# Mutations in a minibinder against African swine fever virus MGF 360-18R

The target is protein MGF 360-18R from African swine fever virus.

Target sequence: MLERLYDANIYNILSRLRPEKVRNKAIELYWVFRAIHICHAPLVLDIVRYEEPDFAELAFICAAYFGEPQVMYLLYKYMPLTRAVLTDAIQISLESNNQVGICYAYLMGGSLKGLVSAPLRKRLRAKLRSQRKKKDVLSPHDFLLLLQ

Starting binder sequence: NKEEEERKKVIKELIEIAKYIVEALENKDNDTEEAWKALQKVKIQDGFEFYVFAVLNLMIDDAESEDDPEERKEAIKDGKELIKELEEEL

This is the structural model for those sequences.
Amino acid sequence: MLERLYDANIYNILSRLRPEKVRNKAIELYWVFRAIHICHAPLVLDIVRYEEPDFAELAFICAAYFGEPQVMYLLYKYMPLTRAVLTDAIQISLESNNQVGICYAYLMGGSLKGLVSAPLRKRLRAKLRSQRKKKDVLSPHDFLLLLQ
Amino acid sequence: NKEEEERKKVIKELIEIAKYIVEALENKDNDTEEAWKALQKVKIQDGFEFYVFAVLNLMIDDAESEDDPEERKEAIKDGKELIKELEEEL
Repeated sequence: MLERLYDANIYNILSRLRPEKVRNKAIELYWVFRAIHICHAPLVLDIVRYEEPDFAELAFICAAYFGEPQVMYLLYKYMPLTRAVLTDAIQISLESNNQVGICYAYLMGGSLKGLVSAPLRKRLRAKLRSQRKKKDVLSPHDFLLLLQ
Repeated sequence: NKEEEERKKVIKELIEIAKYIVEALENKDNDTEEAWKALQKVKIQDGFEFYVFAVLNLMIDDAESEDDPEERKEAIKDGKELIKELEEEL
């Protein structure tokens, strides 16, 4: 089962984004996939801290693809993630149709530029603005309803 | 008290970032990357602050990519209203 996930679309996507890193770190990526699958966010962070700093980028994109918010949060909190990586995570989560990944990567500071239409961005801005007075927290589900 | 002082400190940080983004919308020359970096350093503590963060992130996108003058004008208006509402929290 996990070997099929290892050969899945995410492995091909990561190979397009970071071909040398994926090829050289296949075993470490396998352990990250397993840790995400069992929802063990601290193990992902431990693996990432042992590896090179830019391995955190691959782990974060994997977490977004699978929609694992605890892994995404810990990596965002403790590792230096760029806006480009956060935006890549949105694009990858769109390809996996993973609503949690899209929402969390956006709310962490990723860009929607080029990913949604200008009318939709305008509607989203208006909705977010109205929500601030009500102090309601926009859930990942509610955010994604606005994108549809 | 100390919790209220911390909240007002966060609100002041958000006001300064929002002002910078509004200037970027007005001038097109401002460095939106610096606004983005500053926004990442703010320690968001409640749902109000989180929604402000999300709106500012969208406004950074608008500053970078919105070419329609009427849409930019509306974004500037929304940003100024956001700043006024943030100042009322102080």

All structures and outcomes below are computed predictions, and none has been confirmed by experiment.

Variant 1. The starting binder receives W to P at position 36, E to V at 74 and D to T at 78. W36 rests on target T82, R83, L86 and G109, while E74 and D78 pair with target K122 and R125. The variant ranks worse. No reliable binding mode emerges; proline may disturb helix 2, but its effect cannot be separated from the loss of the acids.

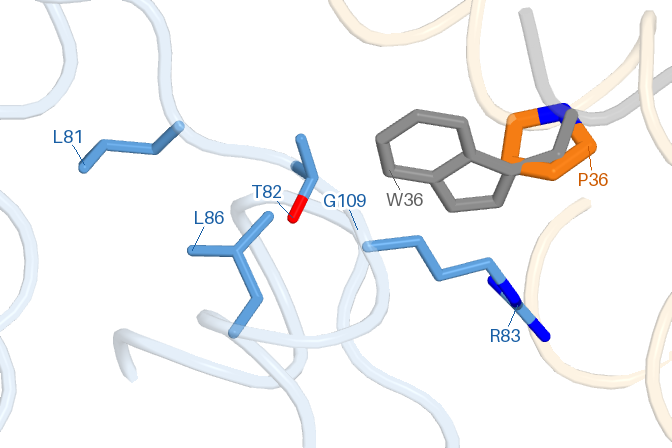
W to P at position 36 near target R83, L86 and G109, with the old side chain gray, the new one orange and target residues blue. Only one of the repeated predictions is pictured each time, with dashes for its possible hydrogen bonds; a bond that most other predictions lack is treated as absent in the text.

Variant 2. D to R at position 61 replaces a helix 3 acid that pairs with target R83 and hydrogen-bonds to target S111 and the L112 backbone. The modelled interaction gets weaker. The binder shifts, and its new arginine lies against target G109 and R83, suggesting that repulsion has replaced attraction.

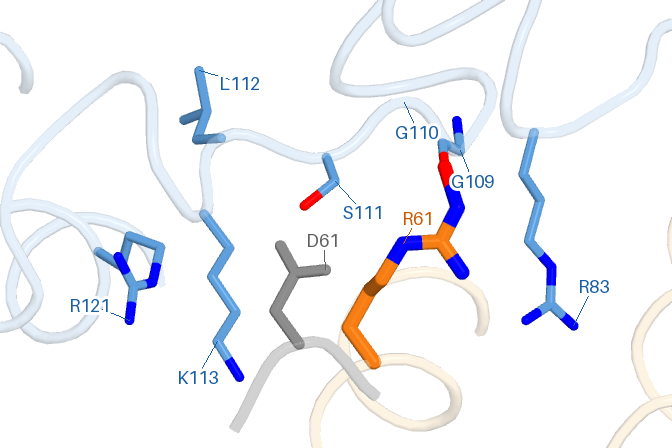
D to R at position 61, with target R83, G109, S111 and L112.

Variant 3. The mutations are E to R at position 64, D to Q at 78 and E to Q at 89. E64 pairs with target R83 and K113, D78 pairs with target R125, and E89 grazes target K135. The combination is computed to be unfavorable. Its placement is uncertain, but removing negative charge plausibly suits this basic surface poorly.

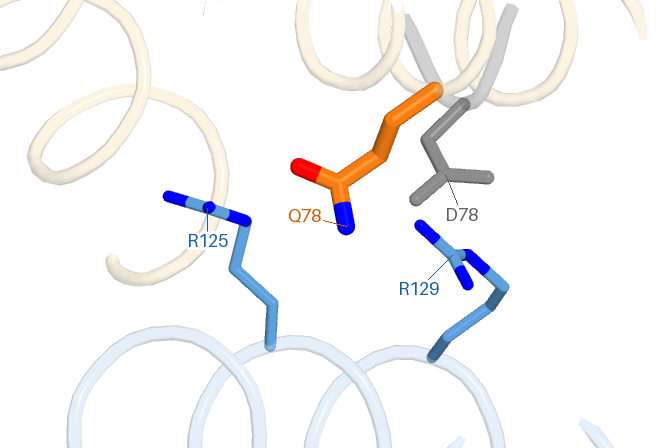
D to Q at position 78, with target R125 and R129.

Variant 4. Y to V at position 51 shortens a helix 3 side chain lying on target L128 and R132. The mutation is predicted to be neutral and is not kept. Valine contacts target Q131 and R132, and salt bridges rearrange elsewhere, so the ring appears dispensable in this arrangement.

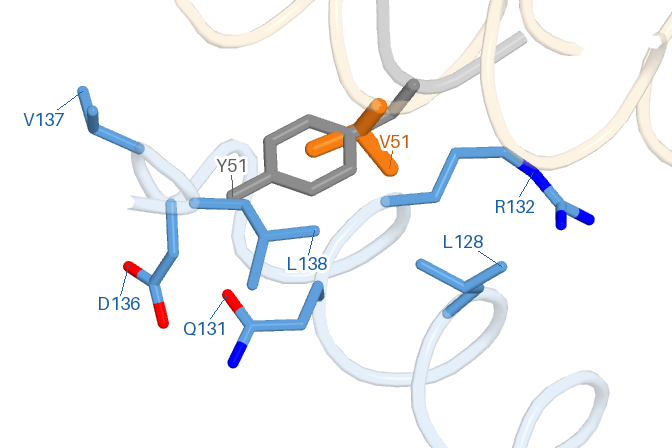
Y to V at position 51, with target L128, Q131 and R132.

Variant 5. Q to L at position 40 accompanies F to L at 50 and A to S at 75. Q40 hydrogen-bonds to target Y76 and the M108 backbone, F50 contacts target L107, and A75 brushes target R125. The set is predicted to destabilize the complex. Leucine cannot make glutamine's side-chain hydrogen bonds, but without a dependable structure the cause remains open.

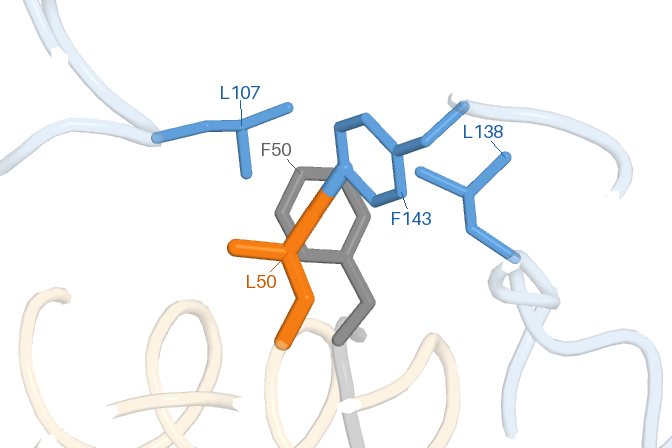
F to L at position 50, with target L107, L138 and F143.

Variant 6. L to R at position 58 alters a helix 3 residue nestled against target Y106, L124 and R125. This is predicted to be deleterious. The binder cannot be placed with confidence, perhaps because a positive charge fits badly in a hydrophobic patch bordered by arginines.

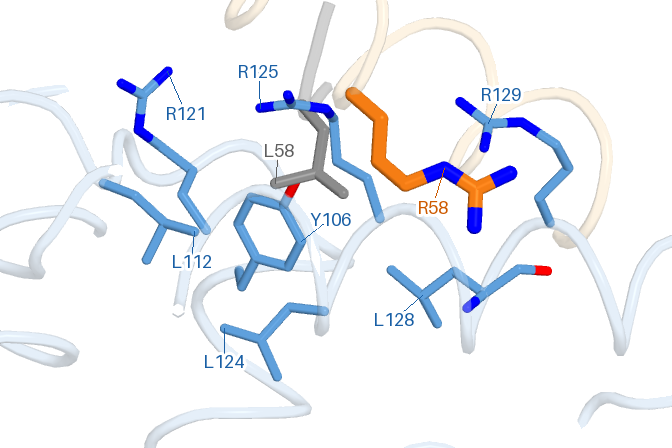
L to R at position 58, with target Y106, R121, L124 and R125.

Variant 7. N to P at position 57 removes a helix 3 amide that hydrogen-bonds to the target backbone at Y106 and G110. The ranking is essentially unchanged, and the starting design remains the running best. Proline touches target G109, while binder Q40 changes partners and binder I44 reaches target Y76, adjustments that may offset the lost bonds.

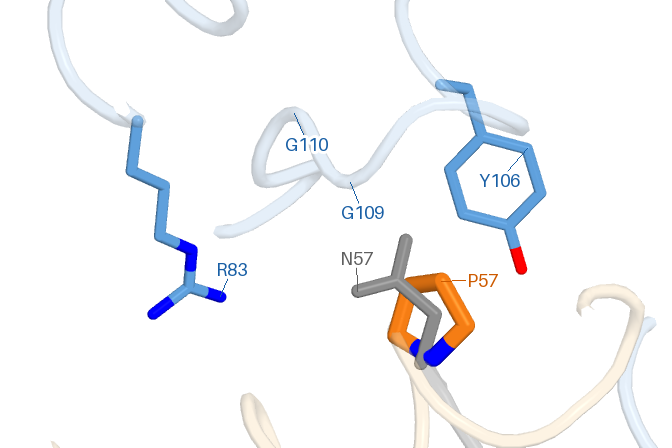
N to P at position 57, with target Y106, G109 and G110.

Variant 8. E to I at position 71 changes a helix 4 residue that only skims target K122. The modelled interaction gets stronger, making this the running best. Isoleucine meets target A118, and binder E89 gains a salt bridge to target R132. A nonpolar contact seems more useful here than a poorly engaged charge.

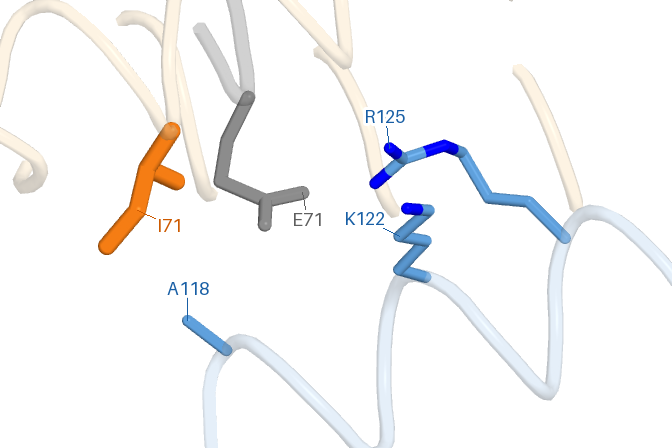
E to I at position 71, with target A118, K122 and R125.

Variant 9. Helix 3 takes F to Y at position 50, E to H at 64 and S to T at 65. F50 now grazes target L107, E64 pairs with target R83 and K113, and S65 touches that same lysine. The result ranks worse. Y50 reaches target F143 and T65 keeps its contact, but H64 forms no salt bridges and binder Y51 loses its hold on target Q131, D136 and L138. Either loss could contribute.

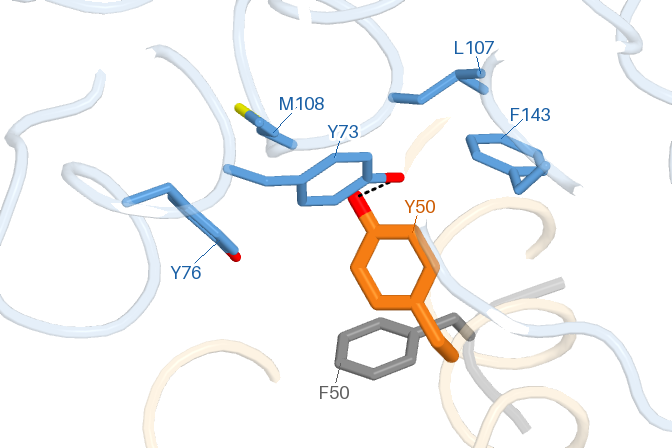
F to Y at position 50, with target L107 and F143.

Variant 10. D to W at position 78 replaces a helix 4 acid now bridging target R125 and R129. The substitution is computed to be unfavorable. Tryptophan lies across both arginines and target L128, while binder Y51 and L58 lose contacts. The added bulk apparently fails to repay the lost charge pairing.

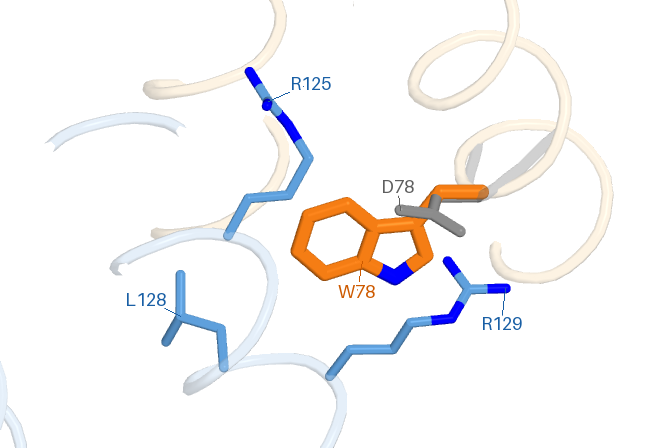
D to W at position 78, with target R125, L128 and R129 and the old binder superimposed on the new pose.

Variant 11. D to Y at position 62 removes the helix 3 carboxylate paired with target R121 and R125. A weaker modelled interaction follows. Tyrosine makes only glancing contact with these arginines, and binder I71 leaves target A118. This site probably needs charge more than aromatic surface.

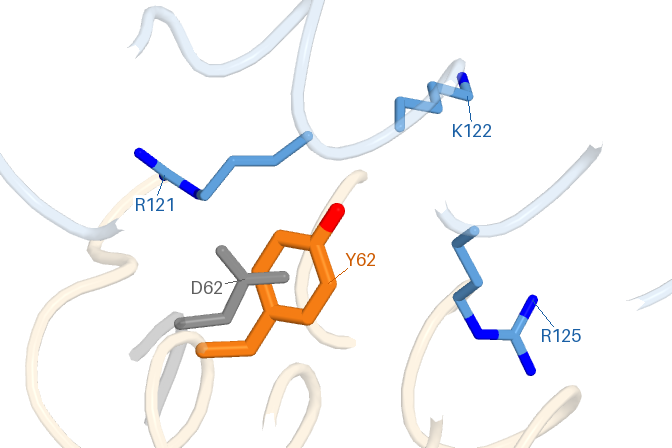
D to Y at position 62, with target R121, K122 and R125.

Variant 12. The mutation is Y to E at position 51. In the running best, Y51 contacts target L128, Q131, R132 and L138 and hydrogen-bonds to the target backbone at D136 and L138. The change is predicted to be deleterious. Glutamate scarcely engages the site, and binder E89 loses its bridge to target R132. Since valine is tolerated in the starting design, the problem may be charge in a partly nonpolar site, although the tyrosine also has more to lose here.

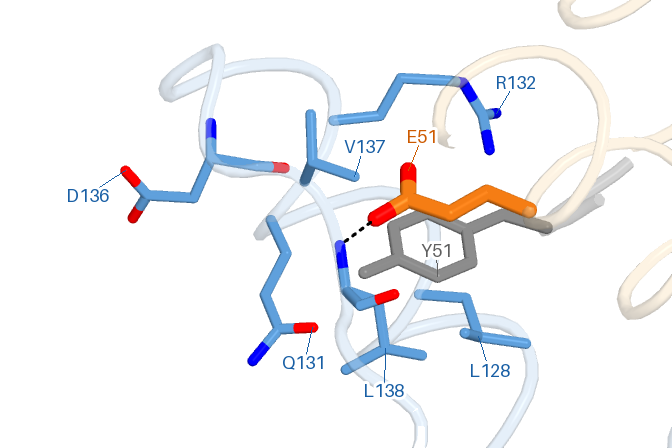
Y to E at position 51, with target L128, R132, D136 and L138.

Variant 13. E to Q at position 49 joins Y to W at 51 and E to Q at 74. E49 has no consistent partner, Y51 spans the target's L128 helix and D136 loop, and E74 pairs with target K122. The variant ranks far worse. W51 contacts target L128 and R132 but misses the loop, Q74 forms no salt bridge, and Q49 stays unengaged. The losses may add up, though no mutation is tested alone.

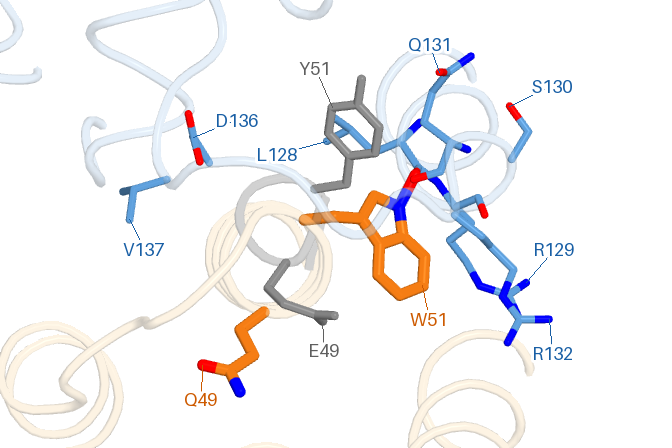
Y to W at position 51 and E to Q at 49, with target L128, R132 and D136.

Variant 14. L to Y at position 39 enlarges a helix 2 residue with no persistent target contact. It is predicted to stabilize the complex and joins I71 in the running best. Tyrosine lies against target L107 and G109 and hydrogen-bonds to the L107 backbone, while binder I44 and Y51 gain contacts. Its greater reach and polar tip likely let it engage surface that leucine cannot.

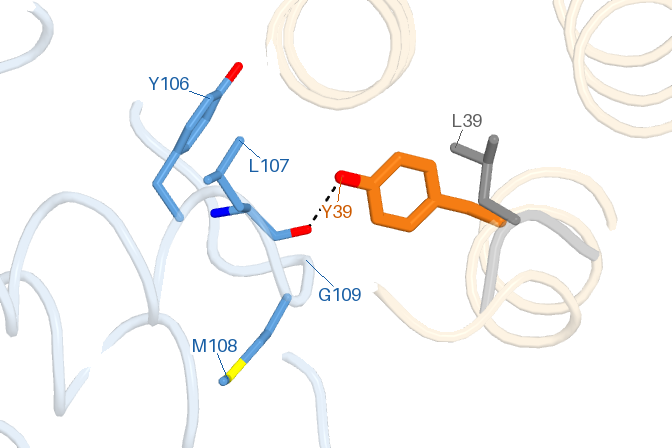
L to Y at position 39, with target L107 and G109.

Variant 15. The mutations are I to Q at position 44, E to K at 49 and E to A at 81. The loop residue I44 rests on target L107 and M108, while E49 and E81 now pair with target R132 and R129. The modelled interaction gets much weaker. Q44 disengages and neither salt bridge survives, so hydrophobic and electrostatic losses probably combine.

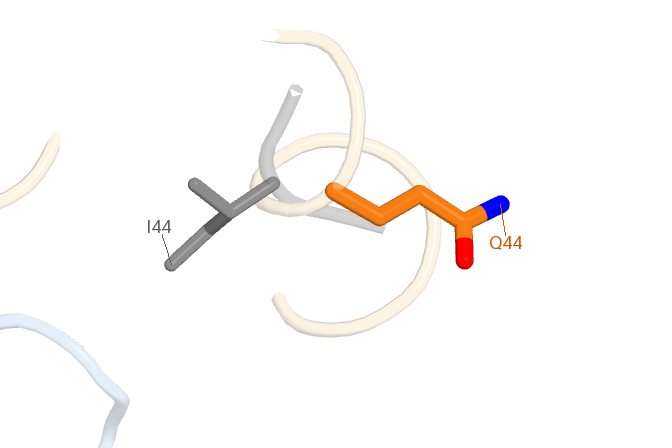
I to Q at position 44, with the old binder superimposed on the new pose and no target residue near enough to draw.

Variant 16. Helix 3 receives F to E at position 50, L to I at 58 and D to Y at 61. F50 contacts target L107 and L138; L58 sits among target Y106, R121, L124 and R125; and D61 engages target R83 and the S111 to K113 loop. Together they are predicted to be beneficial, and all enter the running best. E50 touches target L107 and V137 and hydrogen-bonds to the target backbone at D136 and L138. I58 keeps most of leucine's contacts, and Y61 lies against target K113 and R121. The new backbone bonds and aromatic packing may outweigh the lost salt bridge, but the credit belongs to the set.

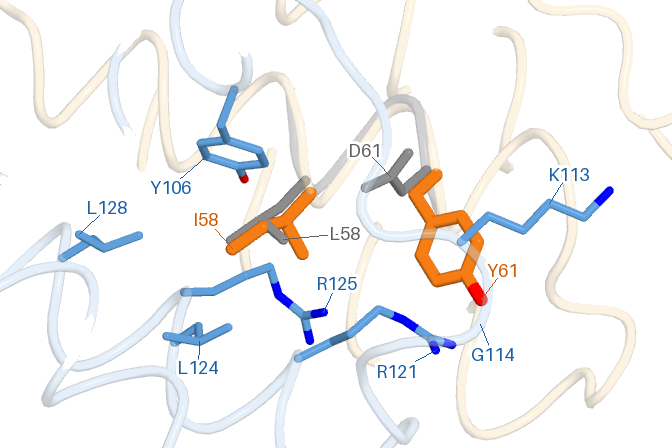
L to I at position 58 and D to Y at 61, with target Y106, K113, R121, L124 and R125.

Variant 17. N to E at position 57 replaces the amide that bonds to the target backbone at Y106 and G110 and rests against target G109. It is computed to be strongly unfavorable, and the running best stands. No trustworthy binding mode results. Proline's earlier neutrality suggests that lost hydrogen bonds are not the whole explanation; a longer, charged side chain may fit poorly so close to the target backbone.

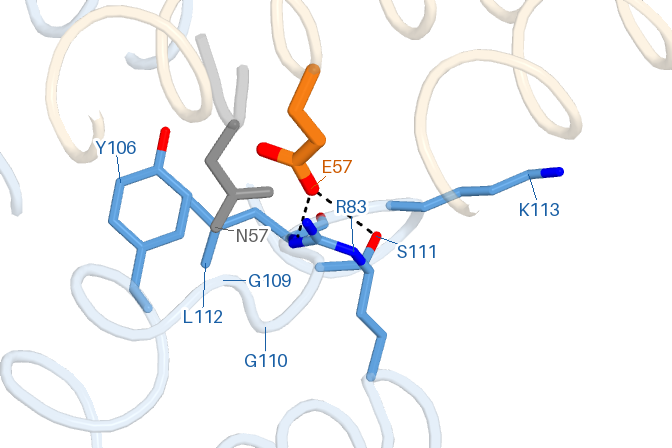
N to E at position 57, with target Y106, G109 and G110.

The best design overall is variant 16, which carries Y39, E50, I58, Y61 and I71. It ranks far better than the start, and its interface is predicted with confidence.

Final binder sequence: NKEEEERKKVIKELIEIAKYIVEALENKDNDTEEAWKAYQKVKIQDGFEEYVFAVLNIMIYDAESEDDPEIRKEAIKDGKELIKELEEEL

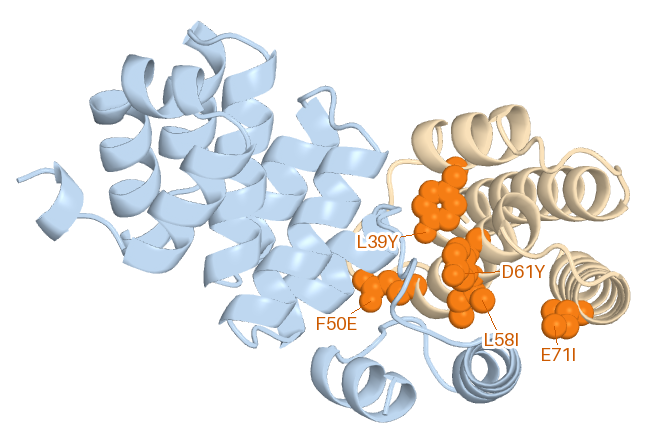
The final complex, with the target pale blue, the binder pale orange and side chains that differ from the start as orange spheres.

The predictions favor a binder with a largely nonpolar center and an acidic flank. Binder W36, Y39 and I44 cover the target surface around L86, L107 and G109, while binder A54, V55 and an aliphatic residue at 58 meet target L124 and L128. Tyrosine at 51 links that target helix to the following loop, and isoleucine is preferred to glutamate at 71, although its contact with target A118 is not evident in the final complex. Binder E50 and Y61 are favored in combination with I58. Acids at binder positions 62 and 78 have the most direct support, and those at 49, 64, 66, 74, 81, 85 and 89 also pair with the target's arginines and lysines.

The predictions argue against arginine at binder position 58 or 61, glutamate at 51 or 57, and aromatic replacements for the acids at 62 and 78. Even on this basic target, negative charge is favored only where it finds a suitable partner.